Biochemist: The target is a bacterial protein of the MoaD/ThiS family, with this sequence: MISDHSPLGFLQTLRGKIAMKIEIEFIGFPVIYDLFPEGRHPYSFPGNSIPQLVEDLIVRYGQRLEEALRETGTKRMDPTILVRINGKFISKEEIAGWELGEGDQLTFLKLLAGG

Our starting antibody Fv, numbered sequentially along each chain, is: VH: QVQLTESGPGLVAPSQSLSITCTVSGFSRTLFIIHWVRQPPGKGLEWLVVIIEDDFKIYNSALKSRLSISKDNSKSQVFLKMNSLQTDDTAMYYCARMHYPDYWGQGTTLTVSS VL: DIELTQSPATLSVTPGDSVSLSCRASQSVNNYLHWYQQKSHESPRLLIKYAKYLESGIPSRFSGSGSGTDFTLSINSVETEDFGMYFCQQVRDMPYTFGGGTKLEIK

This is the structural model for those sequences.
Amino acid sequence: MISDHSPLGFLQTLRGKIAMKIEIEFIGFPVIYDLFPEGRHPYSFPGNSIPQLVEDLIVRYGQRLEEALRETGTKRMDPTILVRINGKFISKEEIAGWELGEGDQLTFLKLLAGG
Amino acid sequence: QVQLTESGPGLVAPSQSLSITCTVSGFSRTLFIIHWVRQPPGKGLEWLVVIIEDDFKIYNSALKSRLSISKDNSKSQVFLKMNSLQTDDTAMYYCARMHYPDYWGQGTTLTVSS
Amino acid sequence: DIELTQSPATLSVTPGDSVSLSCRASQSVNNYLHWYQQKSHESPRLLIKYAKYLESGIPSRFSGSGSGTDFTLSINSVETEDFGMYFCQQVRDMPYTFGGGTKLEIK
């Protein structure tokens, strides 16, 4: 469990970075709805990239997040996931290099929920 | 309860244009992702297009030159248009919400005939 | 476009038989493969998602298997309500193509 409410000093010793504070939303991910109900959720993680966000989510929430976010058998994000940042979809080619900013609103979206 | 209902012209002459409407009731704003699928008589299903809540649209590339999709959020309606109709466009046309859980309309038949 | 080939085109069976329906993809779709049932005069109904996960409300006699290019839908002890068309759909890459279908009919 990594929901520890440690002081900022403790967070600063995690990889030597101050935590990035954003809002995240999941649309089309019913298997994690109990963890991330409908709507935007405040989220803090060390780093500033989408791959770092995904890694932090998987480390913090375990196999269900890994299965939701990663392509089976790889460490890459599921290629069927669309990413929206501040109301605008970004291309799959842009995801790995995208630099997140404080207060960004990020949505992970699947077009077919697999029914 | 979510329901989808298609409505269209039924019979259209070749070379004319189709406009069909999907009316969505019971819709949640976060689930406004509507797909169109067609099925020629006695044949399989063909995925056509999806429209997403922010009017973002993705077309089947084979049909993109003849298709357009739009929506009216105030009426909870999605509109599919297809130009240059030919007899092989004769099919049942479905709108569907494939975003937990699946909902399909009953379909509307288009016949393209002289 | 990813092409899905379903076989056989028609299966004629007696209620109580167990059957397997095949879907082959022209390239790997990993596990991004769904199965639908369509009864006469009805809209399609989702049965199996992501190759093997049974949709809520679908009887446990239905199951799915496979990954990559080769997929199977199995029906253990076919019931009279199971007769109709079965389609696979790949959801890996757009366009989200469907297979041509397998008709399950009473012998």

Where does it sit?

Structural biologist: On a site that includes the target's strand residues I27, L82, R84 and L109, the loop from E71 to T80, and the tail from L111 to G115. All structures and outcomes here are computed, and no experiment supports them.

Biochemist: What happens with heavy S28E and light Y32F?

Structural biologist: Computed binding goes down sharply, with no reliable pose. Heavy S28 has no lasting target contact, but light Y32 rests against target D78 and T80 and hydrogen-bonds to D78. Phenylalanine lacks the hydroxyl for that bond, though the new glutamate could also be responsible.

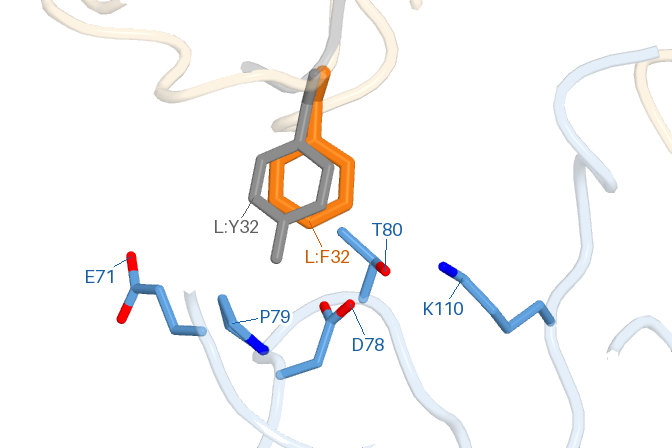
Light Y32F laid onto the parent's pose near target D78 and T80, with the old side chain gray, the new one orange and target residues blue. Each close-up shows one of several predicted models, with close polar atoms joined by dashes; some don't hold up in repeat predictions, and the text doesn't count them.

Biochemist: And heavy Y100E with light Y32L?

Structural biologist: This design falls far behind in the prediction and cannot be placed with confidence. In the parent, heavy Y100 lies against target P30 and A113, a nonpolar spot that probably suits a carboxylate poorly. Light L32 also gives up tyrosine's ring and hydroxyl.

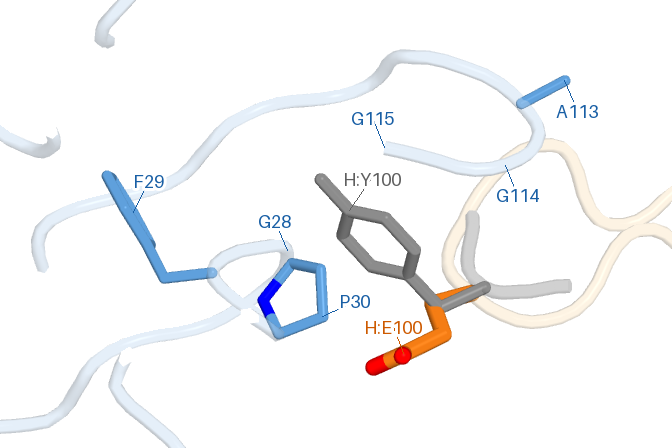
Heavy Y100E beside target P30 and A113.

Biochemist: How about heavy I33F with light Y50I?

Structural biologist: It is expected to be a much weaker binder, with an uncertain pose. Heavy I33 touches target L109, where a ring may be too bulky, and isoleucine cannot replace light Y50's hydrogen bond to target K110.

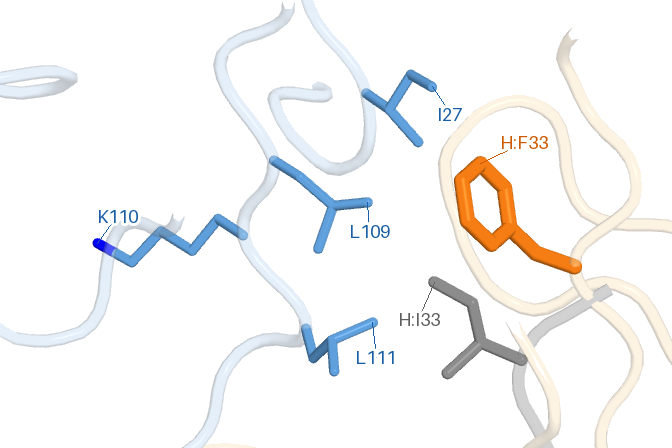
Heavy I33F near target L109 and L111.

Biochemist: What does light K49L do?

Structural biologist: Computed binding is essentially unchanged, so the parent stays. This framework lysine only grazes target G114 and G115. Leucine settles against G114, while heavy Y100 loses contact with target A113, perhaps an even trade.

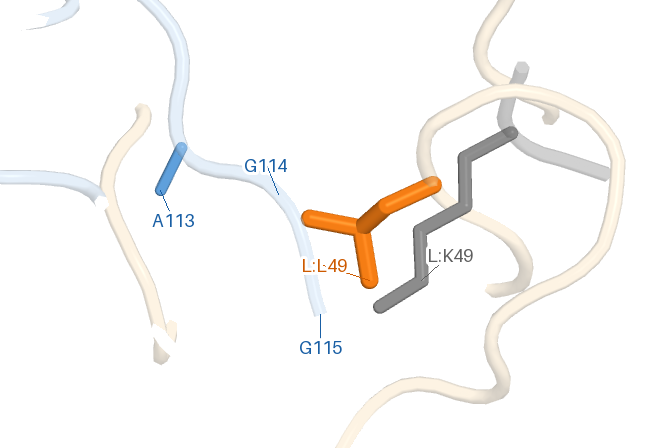
Light K49L beside target G114 and G115.

Biochemist: And heavy I33M/M98Y?

Structural biologist: Computed binding drops steeply, and no dependable pose emerges. The parent's heavy M98 touches target L112 and makes a backbone hydrogen bond with A113. A rigid tyrosine might disrupt that fit, or methionine might replace heavy I33 poorly against target L109.

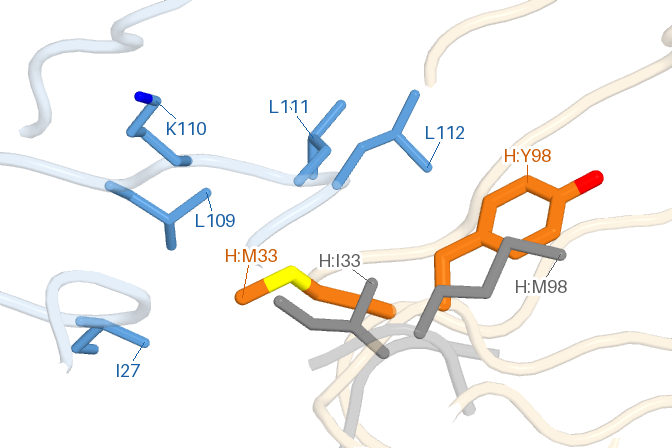
Heavy I33M/M98Y near target L109 and L112.

Biochemist: What about heavy T30D with light N30S?

Structural biologist: It comes out about level in the prediction and is not kept. Heavy D30 loses threonine's contact with target E38. Light S30 gives up asparagine's hydrogen bond to the target T72 backbone and merely brushes E71. Light Y50 also loses its bond to target K110, while light M94 gains contact with target L111. The lost contacts seem dispensable or compensated.

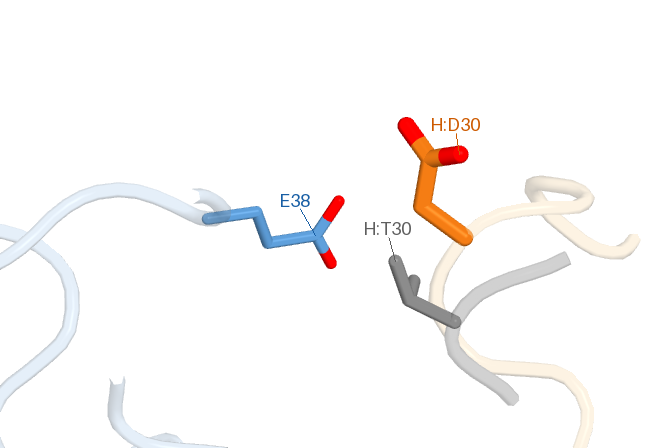
Heavy T30D near target E38.

Biochemist: And light N30D/E55Y?

Structural biologist: A far weaker binder is expected, with no trustworthy pose. Aspartate replaces the amide that bonds to the target T72 backbone and puts negative charge near target E71. Since serine was tolerated, repulsion is a likelier cause than the lost bond. Light E55 has no steady target contact, but its mutation could still matter.

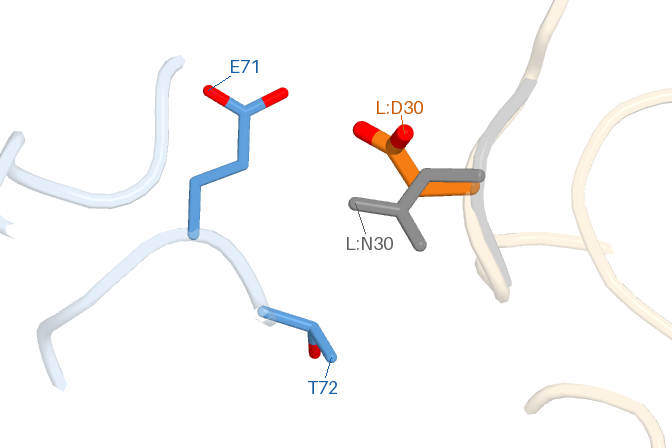
Light N30D laid onto the parent's pose near target E71 and T72.

Biochemist: What does heavy L31I do?

Structural biologist: It comes out ahead in the prediction and becomes the parent. In CDR-H1, leucine makes no consistent target contact, whereas isoleucine meets target I27. Branching closer to the backbone apparently presents its hydrophobic surface better to that strand.

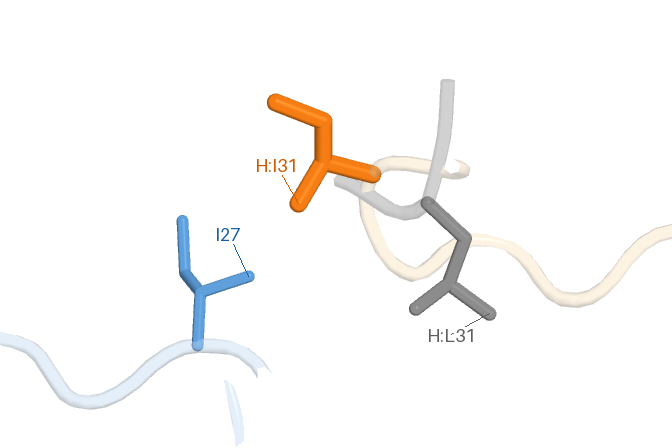
Heavy L31I beside target I27.

Biochemist: How does heavy V50F with light Y32K fare?

Structural biologist: Computed binding goes down heavily, and the pose is unresolved. Heavy V50 touches target L111, where phenylalanine may crowd. Lysine could in principle pair with target D78, but it lacks light Y32's flat face against D78, P79 and T80. Either mutation could be the cause.

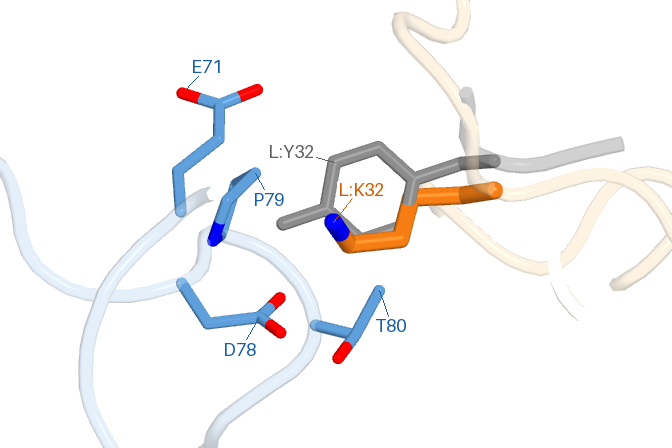
Light Y32K near target D78, P79 and T80.

Biochemist: And heavy F56Y/H99G?

Structural biologist: This is expected to be a stronger binder, and both mutations carry forward. Heavy Y56 keeps phenylalanine's contacts with target L82 and F89. Heavy H99 leans on target A113, which glycine hardly reaches. The contacts don't explain the gain or show which mutation supplies it.

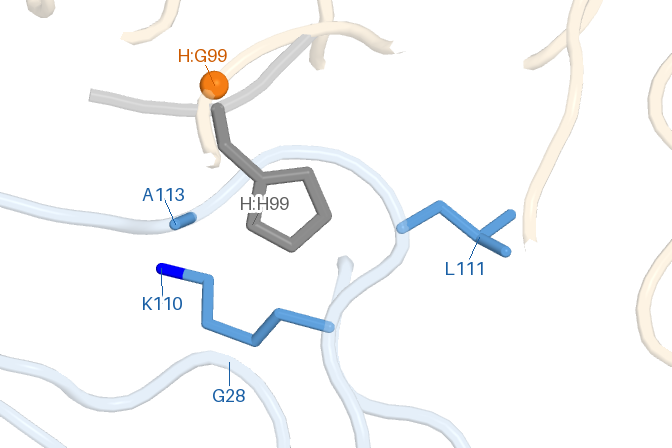
Heavy H99G near target L111 and A113.

Biochemist: What about heavy I34L/P101G?

Structural biologist: Computed binding goes up greatly, making this the parent. Neither position steadily touches the target, before or after. Yet heavy I31 gains contact with target L109, heavy I52 with target L82, and heavy G99 forms a backbone hydrogen bond with target A113. Heavy V50 and M98 let go of target L111 and L112, respectively. The effect looks indirect: glycine may free CDR-H3, or leucine may resettle CDR-H1.

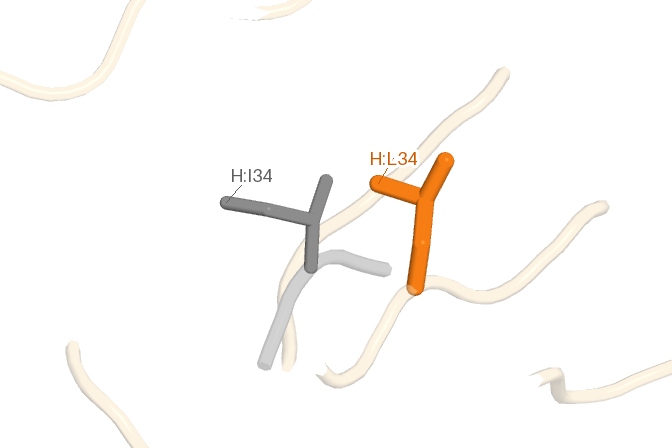
Heavy I34L, with no target residue close enough to draw.

Biochemist: And heavy Y56I with light D93E?

Structural biologist: That design lands far behind in the prediction. The pose moves, and heavy I56 touches target R84 and F89 instead of L82 and F89. Light E93 loses aspartate's faint contact with target K92. Some starting contacts return, but heavy I31 leaves target I27 and L109, and heavy I52 leaves target L82. A ring at heavy 56 may help seat this side.

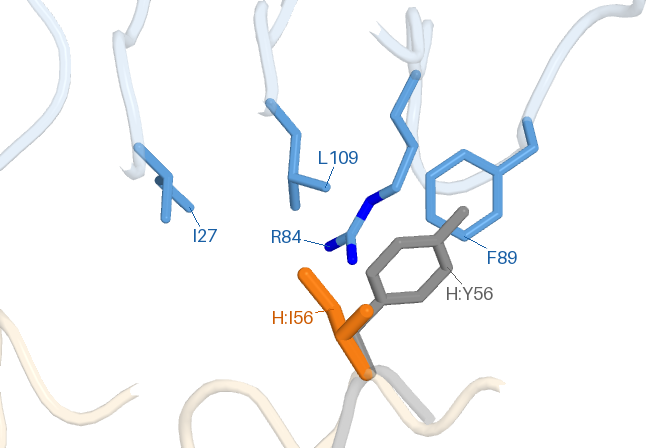
Heavy Y56I near target R84 and F89, with the old binder laid onto the new pose.

Biochemist: What does heavy Y100R do?

Structural biologist: It is expected to be a much weaker binder. Tyrosine lies against target G28 and A113 and hydrogen-bonds to the K110 backbone, whereas arginine touches target Y33 instead. Heavy G99's backbone bond goes too, as do the contacts of heavy I52 with target L82 and light Y50 with target G115. As a lone mutation, it suggests this tyrosine helps hold the target's tail in place.

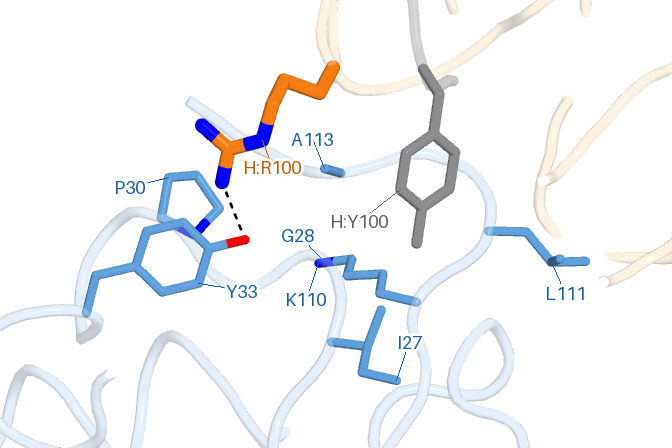
Heavy Y100R among target G28, Y33, K110 and A113.

Biochemist: How about heavy I31F with light Y50T?

Structural biologist: Computed binding falls a long way. Heavy F31 keeps target I27 but loses L109. Light Y50 bonds to the target L112 backbone and touches G115, while the shorter threonine only skims G114. Heavy T30 and H35 gain hydrogen bonds, but heavy G99 loses its bond and heavy Y100 its contact with target A113, suggesting a looser grip on the tail.

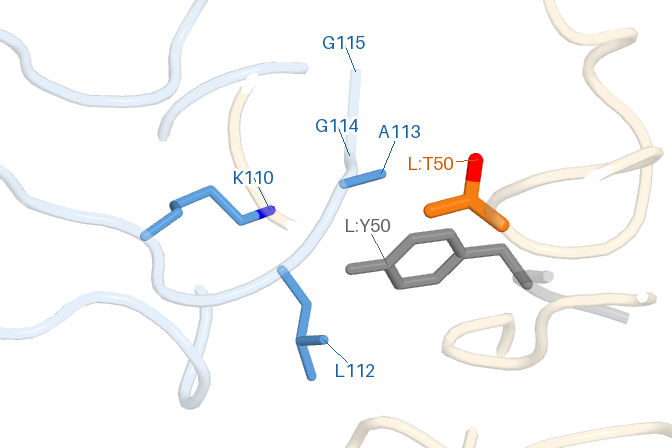
Light Y50T near target L112, G114 and G115.

Biochemist: And heavy G99F with light R92Y?

Structural biologist: It comes out far behind in the prediction. Heavy F99 keeps the backbone bond and adds contacts with target L111 and L112. Light Y92 still touches target P79, but swaps arginine's salt bridge with E71 for a hydrogen bond. Heavy I33 and I52 lose target L111 and L82, respectively. Added bulk or lost charge may outweigh the new packing.

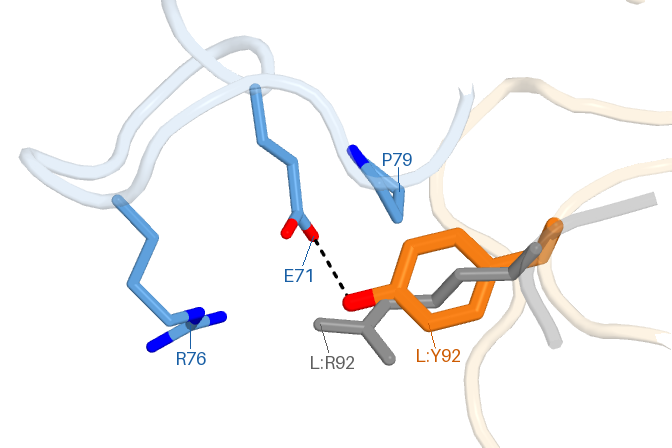
Light R92Y near target E71, R76 and P79.

Biochemist: Which design is best overall?

Structural biologist: The one carrying heavy L31I/I34L/F56Y/H99G/P101G, with the light chain unchanged. It has a confidently modelled interface and is expected to be a much stronger binder than the start: VH: QVQLTESGPGLVAPSQSLSITCTVSGFSRTIFILHWVRQPPGKGLEWLVVIIEDDYKIYNSALKSRLSISKDNSKSQVFLKMNSLQTDDTAMYYCARMGYGDYWGQGTTLTVSS VL: DIELTQSPATLSVTPGDSVSLSCRASQSVNNYLHWYQQKSHESPRLLIKYAKYLESGIPSRFSGSGSGTDFTLSINSVETEDFGMYFCQQVRDMPYTFGGGTKLEIK

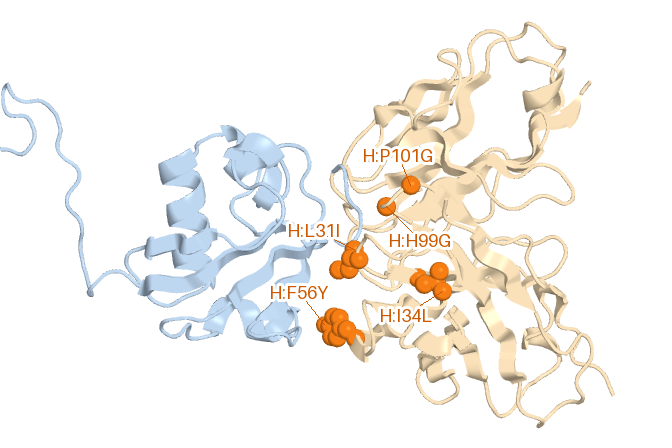
The final complex, with the target pale blue, the binder pale orange and side chains that differ from the start as orange spheres.

Biochemist: So what does this target want from a binder?

Structural biologist: The predictions favor aliphatic side chains at heavy 31, 33 and 52 against target I27, L109, L111 and L82, an aromatic at heavy 56 against target F89, and heavy E53 paired with target R84. Along the target's tail, they favor tyrosines at heavy 100 and light 50 bonding to its backbone, with light V91 and Y96 against target L112. Glycines at heavy 99 and 101 and leucine at heavy 34 accompany that fit. On the target's acidic loop, light Y32 meets D78 and light R92 meets E71.

They disfavor charge at heavy 100 most clearly. Paired mutations also caution, less certainly, against replacing light Y32 or Y50, placing an acid at light 30, or adding bulky rings at heavy 31, 33, 50, 98 or 99.